The target is a bacterial glutaredoxin, a small redox protein. The site combines a helix face bearing acidic side chains, a neighbouring strand and nearby loops. The binder is a nanobody, with binding loops CDR1, CDR2 and CDR3. All structures here are modelled, and the effects on binding are estimates untested by experiment.

Target sequence: MSTDATPQPIAVTLVHSPACHFCDDAEEALHELSAEYAIDVSVVYIDSPLGRTLVAVHRPAMNPLVLVDGAFFSSGRLPRKKLIKLLESRGARLATAGR

Starting nanobody: QVQLVETGGGLVQPGGSLRLSCTASGFFDVIPPMNWVRQAPGKGLEWLSRISFSGKYTKYADSVKGRFTISRDNAKNTLYLQMNSLQPDDTAVYFCARLYNPGPGDEILASSWGQGTQVTVSS

In silico complex, binder last:
């Protein structure tokens, strides 16, 4: 599946809580994906003022809350295949990474 | 809204070491992965290293692997680059940056940059 090779960075926000196994798994997955896709991954701690606001707005059923370009994407275990499909559909694959 | 300030550059002899620091303000709620990038005289930007928000995951360009070590202290909002075995080709302005593309590629896309710190490796 071919894409136009214009990299468009996609903002991914992970609302992180302490001692959250799915939070660590999400960070690892996002780290691996950032080697192949043009994404900007940031963390907001759940106990911060911004974290509290995001939880109040999106009301996630589980941790972590993940936003893509500010829109709700998932809560709980990061659905890696769904995320990859979204990134591919937006042409976010890095053009020069050793495919 | 994020201010990044690099320090620790200077003049050093070949084989020497330097430790760069990057202090951030405005990171209190949002903790991004961070990068070091350099620009040698008359050359484009070269990505050097990235560290995850937690410090758990790091990556290095082949040109610096084994000589440079990235680290961070989130309690101090500070990013570090320990540079050992410095060579004349390491002469550049060094920047810390929040990037979208953390590796070598056609384009370095940054959401924020510091002003840079000069490193000069010369006899």
């Amino acid at each position: 599946m071919s894409t136009d090779a214009t990299p468009q960075p996609i903002a991914v926000t992970l609302v992180h809580s302490p001692a959250c196994h799915f939070c660590d798994d999400a960070e690892e997955a996002l780290h691996e994906l950032s080697a192949e896709y043009a994404i900007d991954v940031s963390v907001v701690y759940i106990d911060s003022p911004l974290g509290r606001t995001l939880v109040a707005v999106h009301r996630p059923a589980m941790n972590p809350l993940v936003l893509v370009d500010g829109a709700f994407f998932s809560s709980g275990r990061l659905p890696r295949k769904k995320l990859i499909k979204l990134l591919e559909s937006r042409g976010a694959r890095l053009a020069t990474a050793g495919r | 809204q994020v201010q990044l300030v690099e320090t620790g550059g200077g003049l050093v002899q070949p084989g020497g070491s330097l430790r760069l620091s990057c202090t951030a303000s405005g990171f209190f709620d949002v903790i991004p992965p961070m990068n070091w990038v350099r620009q040698a005289p008359g050359k484009g930007l070269e990505w050097l290293s990235r560290i995850s928000f937690s410090g758990k995951y790091t990556k290095y360009a082949d040109s610096v692997k084994g000589r440079f070590t990235i680290s961070r202290d989130n309690a101090k909002n500070t990013l570090y680059l320990q540079m050992n075995s410095l060579q004349p080709d390491d002469t550049a302005v060094y920047f810390c940056a929040r990037l979208y593309n953390p590796g070598p590629g056609d384009e370095i896309l940054a959401s924020s940059w510091g002003q840079g710190t000069q490193v000069t490796v010369s006899s």

Numbering is sequential along each chain, not by an antibody scheme. Every mutation is in the binder, and each design is compared with the template, the best so far.

## Design 1

Q: In CDR3, Tyr100 rests against target Pro9. If built, would Tyr100→Arg beat the template?

A: Probably not; it is predicted to fall short. No reliable pose emerges, but an aromatic ring plausibly suits proline better than a flexible, charged chain does.

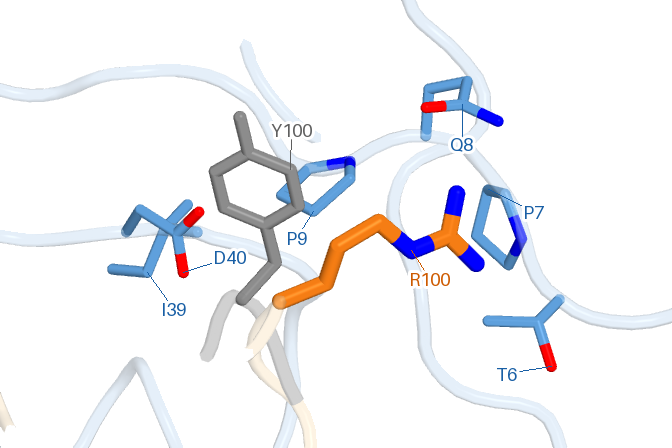
Tyr100→Arg near target Pro9 and Asp40, with the old side chain gray, the new orange and target residues blue. Throughout, dashed lines are the polar contacts of just the one model drawn; the discussion ignores those that don't recur across predictions.

## Design 2

Q: Ser54 in CDR2 hydrogen-bonds to target Glu27. Does Ser54→Val improve binding?

A: No, predicted binding weakens. Valine's placement is uncertain, but its lack of a hydroxyl for that bond may be the cause.

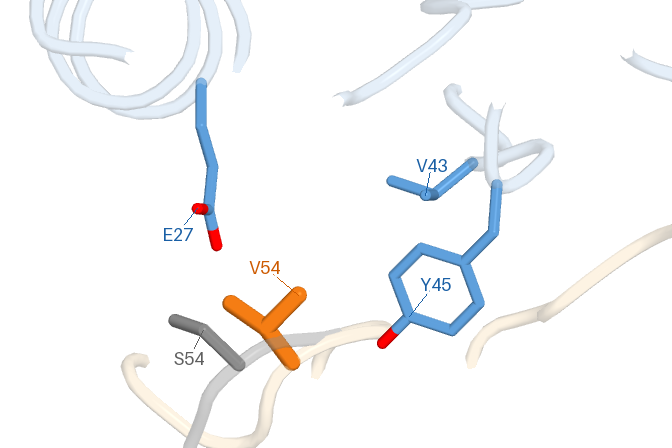
Ser54→Val near target Glu27, Val43 and Tyr45.

## Design 3

Q: Binder Pro33 touches target Val41, binder Phe53 meets target His16, Glu27 and Val43, and binder Gly105 has no steady partner. Would Pro33→Tyr + Phe53→Val + Gly105→Thr bind less well?

A: Yes, far less well in the prediction, with no dependable pose. Packing probably suffers, though no single mutation can be blamed.

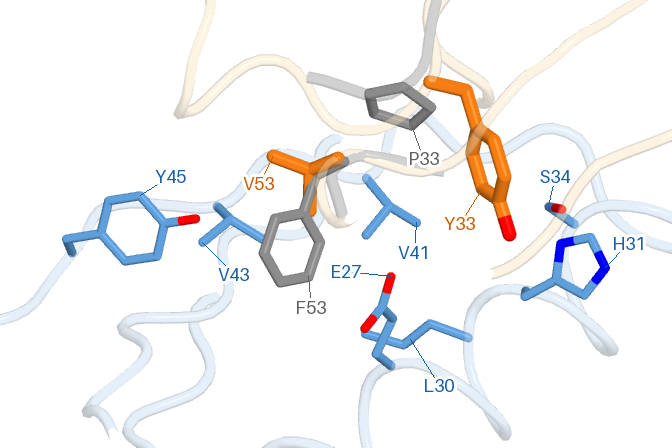
Pro33→Tyr + Phe53→Val, overlaid on the template's pose, near target Glu27, Val41 and Val43.

## Design 4

Q: Ser54→Tyr + Tyr100→Asp + Leu109→Met replaces partners of target Glu27 and Pro9, plus a leucine lacking steady contact. How does the bound state respond?

A: It is predicted to be greatly destabilised. The new contacts are unclear; crowding at binder position 54 and a lost ring at 100 could both contribute.

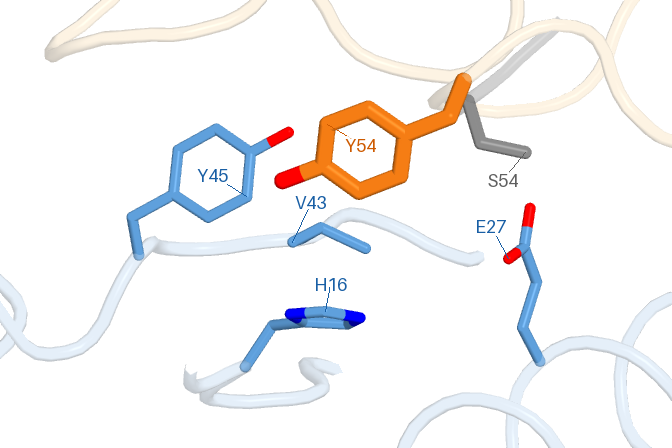
Ser54→Tyr, overlaid on the template's pose, near target His16 and Glu27.

## Design 5

Q: Arg98 in CDR3 hydrogen-bonds to Ser42 on the target strand. Does Arg98→Tyr gain affinity?

A: No, computed affinity drops. The pose is unresolved, but tyrosine probably cannot reproduce arginine's reach and charge beside target Asp40.

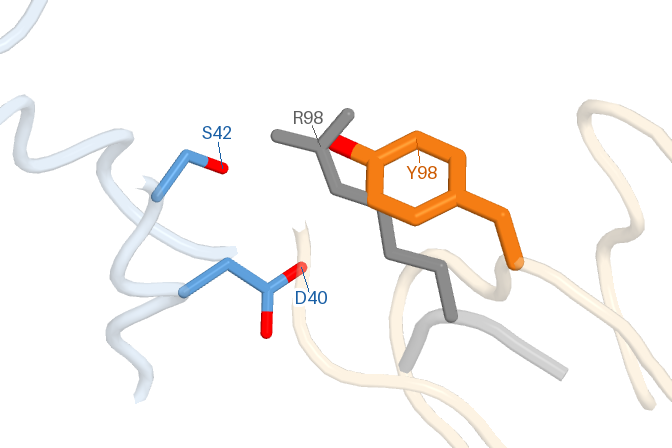
Arg98→Tyr near target Asp40 and Ser42.

## Design 6

Q: Phe53 in CDR2 lies against target His16, Glu27 and Val43. Would Phe53→Asn outdo the template?

A: Probably not; it is expected to fall far short. No convincing pose appears, and a small polar amide likely leaves the space between helix and strand unfilled.

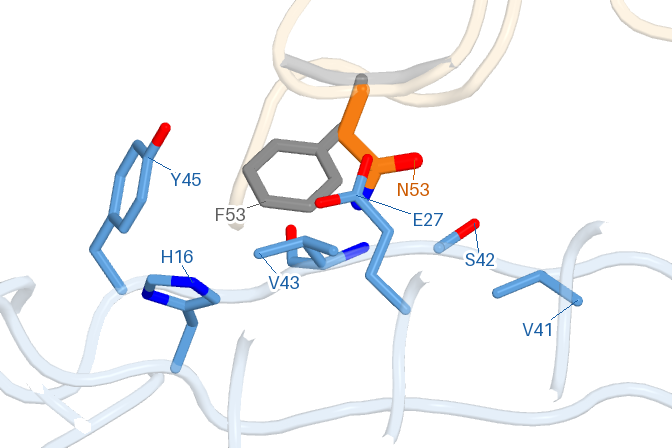
Phe53→Asn, overlaid on the template's pose, near target His16, Glu27 and Val43.

## Design 7

Q: Binder Arg50 grazes target Ser34, Arg98 bonds to target Ser42, and Glu107 has no lasting contact. Does Arg50→Thr + Arg98→Leu + Glu107→Thr help binding?

A: No, modelled binding is much worse, with no settled pose. Losing Arg98's hydrogen bond is one plausible contributor.

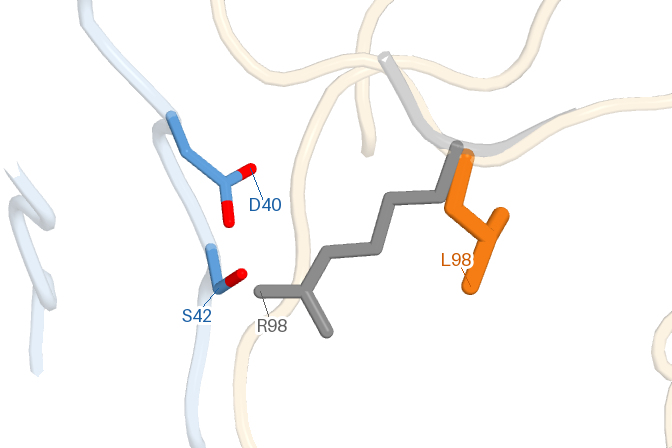
Arg98→Leu, overlaid on the template's pose, near target Asp40 and Ser42.

## Design 8

Q: Binder Asn101 brushes target Ala38 and Leu94, while binder Lys59 and Glu107 lack steady contacts. Would Lys59→Trp + Asn101→Val + Glu107→Val bind less well?

A: Yes, it is predicted to. The variant cannot be placed reliably, and the sparse original contacts do not explain the loss.

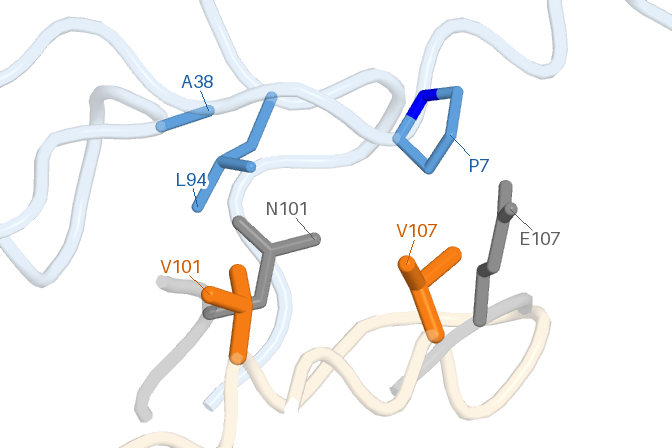
Asn101→Val + Glu107→Val near target Pro7, Ala38 and Leu94.

## Design 9

Q: Arg98→Lys changes the partner of target Ser42 but keeps its charge. What happens to the bound state?

A: It is destabilised in the model, and the pose is uncertain. Charge alone seems insufficient; arginine's branched tip offers more ways to hydrogen-bond.

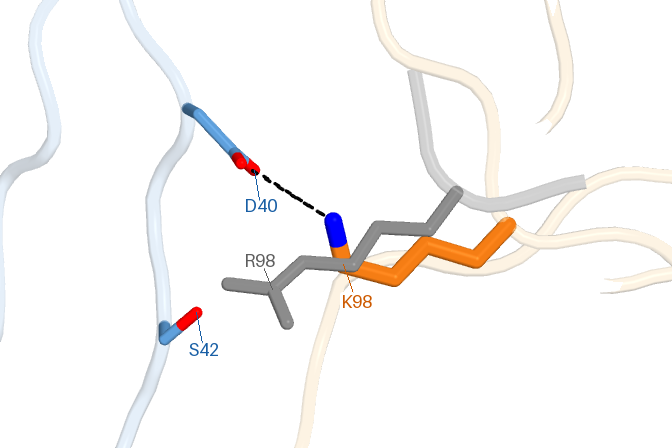
Arg98→Lys near target Asp40 and Ser42.

## Design 10

Q: Tyr57 in CDR2 covers Glu27, Glu28 and His31 on the target helix. Is Tyr57→Asn a gain-of-affinity mutation?

A: No, predicted affinity falls sharply. Its new contacts are unknown, but asparagine is probably too small to cover that surface.

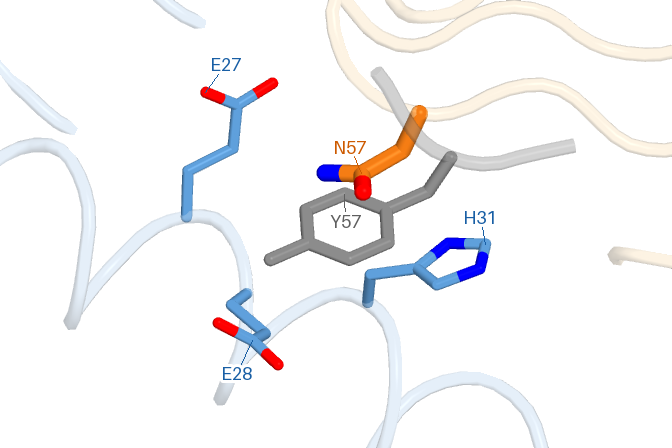
Tyr57→Asn near target Glu27, Glu28 and His31.

## Design 11

Q: Asp29 in CDR1 touches target Ser48 and Leu50, hydrogen-bonding to the latter's backbone. Would Asp29→Lys beat the template?

A: Probably not; it is predicted to trail badly, without a clear pose. Lysine's side chain cannot accept a backbone hydrogen bond, which may explain this.

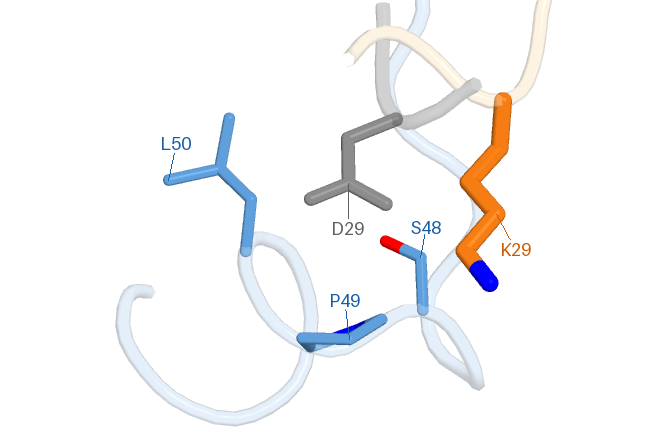
Asp29→Lys, overlaid on the template's pose, near target Ser48, Pro49 and Leu50.

## Design 12

Q: Arg50 in CDR2 skims target Ser34, while Pro102 and Asp106 in CDR3 have no steady partners. Does Arg50→Lys + Pro102→Phe + Asp106→Ala bind better?

A: Yes, predicted binding rises, and this becomes the template. The pose shifts: Lys50 meets target His31 and hydrogen-bonds to target Ser34, Phe102 lies on target Ser34 and Ala35, and Ala106 grazes target Thr96 and Ala97. Binder Val30 now touches target Ser42, while binder Ser52 adds packing, and Ser54 a backbone hydrogen bond, to target Glu27. The new ring may help by covering the helix, but no mutation is isolated here.

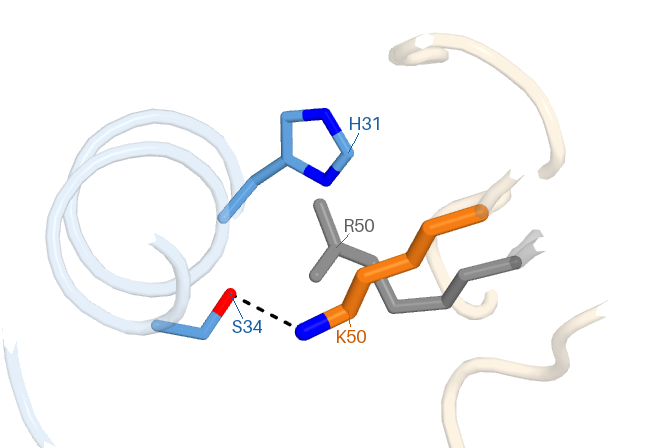
Arg50→Lys near target His31 and Ser34.

## Design 13

Q: Binder Phe53 still contacts target His16, Glu27 and Val43. Would Phe53→Ile bind less well than the new template?

A: Yes, much less well by prediction, with no trustworthy pose. Hydrophobicity alone apparently cannot replace a broad, flat ring.

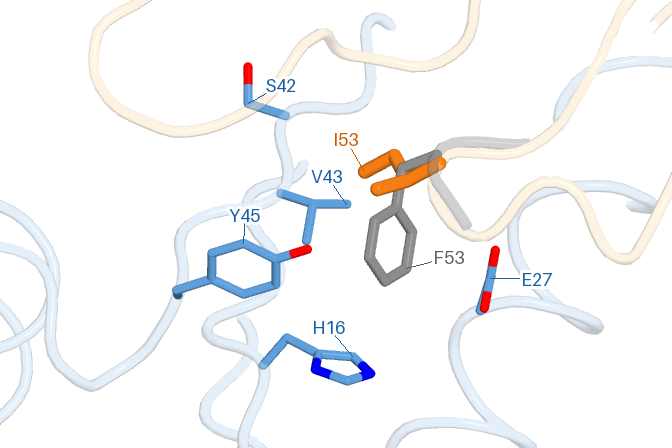
Phe53→Ile, overlaid on the template's pose, near target His16, Glu27 and Val43.

## Design 14

Q: Binder Ser54 now holds target Glu27 through both backbone and side chain. How does Ser54→His affect the bound state?

A: The modelled complex is strongly destabilised and its pose doubtful. As with valine, a larger replacement probably disrupts serine's close hydrogen bonding.

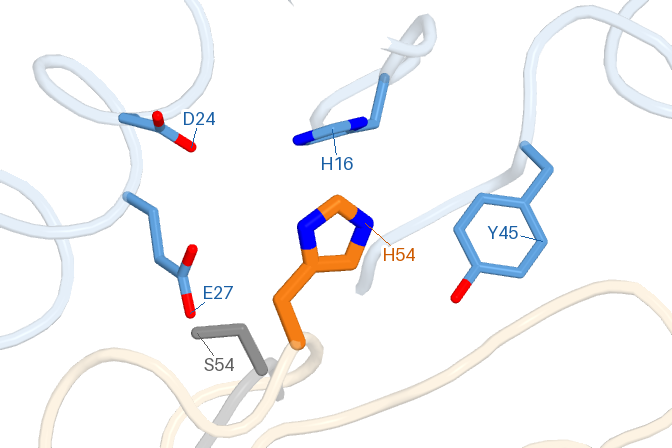
Ser54→His near target Asp24 and Glu27.

## Design 15

Q: Binder Lys50 touches target His31 and hydrogen-bonds to target Ser34. Does the reversion Lys50→Arg gain affinity?

A: Yes, computed affinity improves greatly, making this the template, with Phe102 and Ala106 retained. Arginine has the same partners, so the contacts alone do not explain the gain. Its flat tip may fit better against histidine.

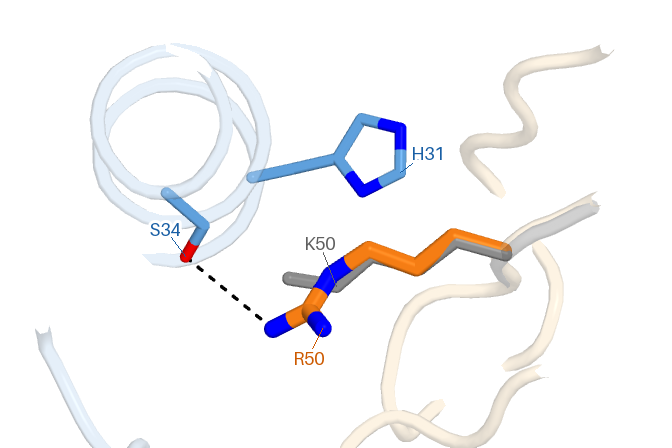
Lys50→Arg near target His31 and Ser34.

## Design 16

Q: Binder Phe53 now reaches target Tyr45 as well as its earlier partners, Ser54 bonds to target Glu27, and Asn101 rests on target Leu94. Would Phe53→Lys + Ser54→Tyr + Asn101→Val beat the template?

A: Probably not; it is expected to fall far short. In a different pose, Lys53 forms a salt bridge with target Asp24, Tyr54 brushes target Glu28, and Val101 meets target Val44. These seem poor compensation for CDR2's former grip.

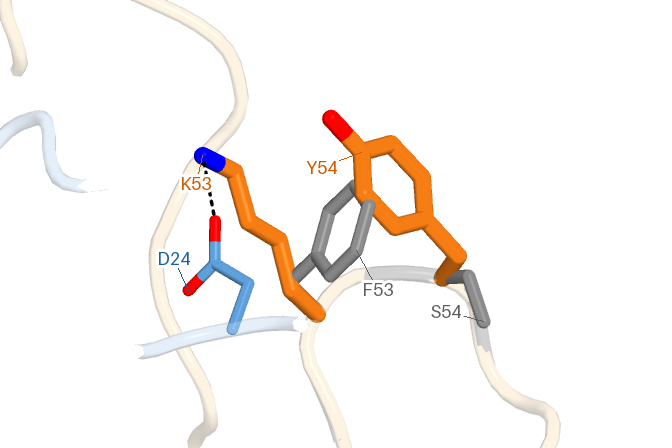
Phe53→Lys + Ser54→Tyr near target Asp24, with the template overlaid on the new pose.

## Design 17

Q: Asn101 in CDR3 sits against target Leu94. Does Asn101→Gly strengthen binding?

A: Yes, predicted binding goes up, and the mutation is kept. Glycine only grazes that leucine, while binder Tyr100 gains contact with target Ala38 and binder Lys59 loses contact with target Ala35. Glycine's flexibility may let the loop settle more favourably.

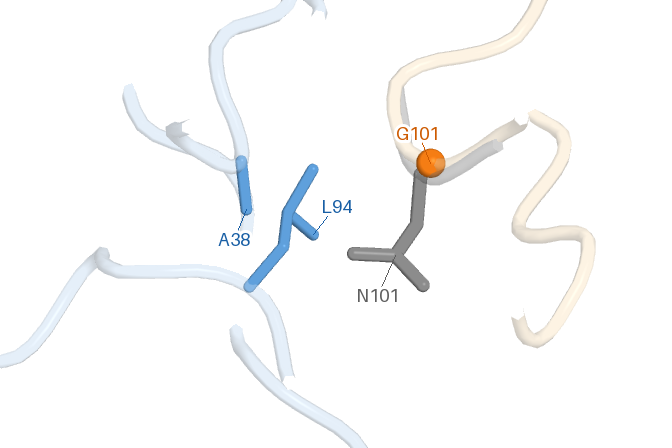
Asn101→Gly near target Ala38 and Leu94.

## What the target wants

The best design carries Asn101→Gly + Pro102→Phe + Asp106→Ala and is predicted to bind far better than the start.

Final sequence: QVQLVETGGGLVQPGGSLRLSCTASGFFDVIPPMNWVRQAPGKGLEWLSRISFSGKYTKYADSVKGRFTISRDNAKNTLYLQMNSLQPDDTAVYFCARLYGFGPGAEILASSWGQGTQVTVSS

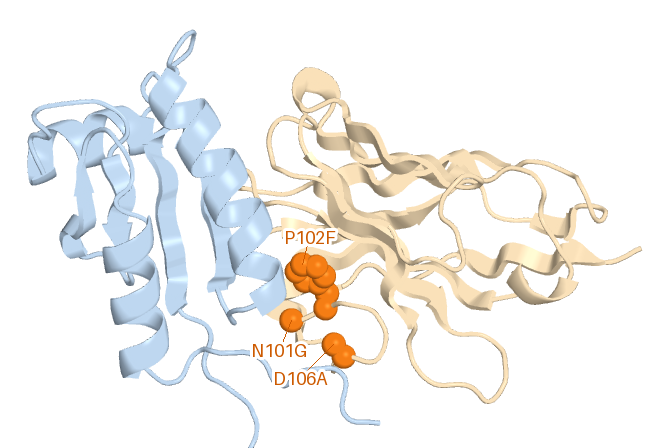
The final complex, target pale blue and binder pale orange, with side chains that differ from the start as orange spheres.

Along the target helix, the predictions favour aromatic rings at binder positions 53 and 57, a small hydroxyl at 54 for target Glu27, and arginine over lysine at 50. Along the strand, binder Ile31 pairs backbones with target Val43, and arginine is preferred at binder position 98, where it forms a salt bridge with target Asp40 and hydrogen-bonds to target Ser42 and the Val41 backbone.

Elsewhere in CDR3, they favour tyrosine at 100, glycine at 101, and Phe102 with Ala106, a pair never tested apart. They argue against shrinking the rings at binder positions 53 and 57, enlarging Ser54, swapping Asp29 for lysine, or assuming that lysine can stand in for arginine at 50 or 98.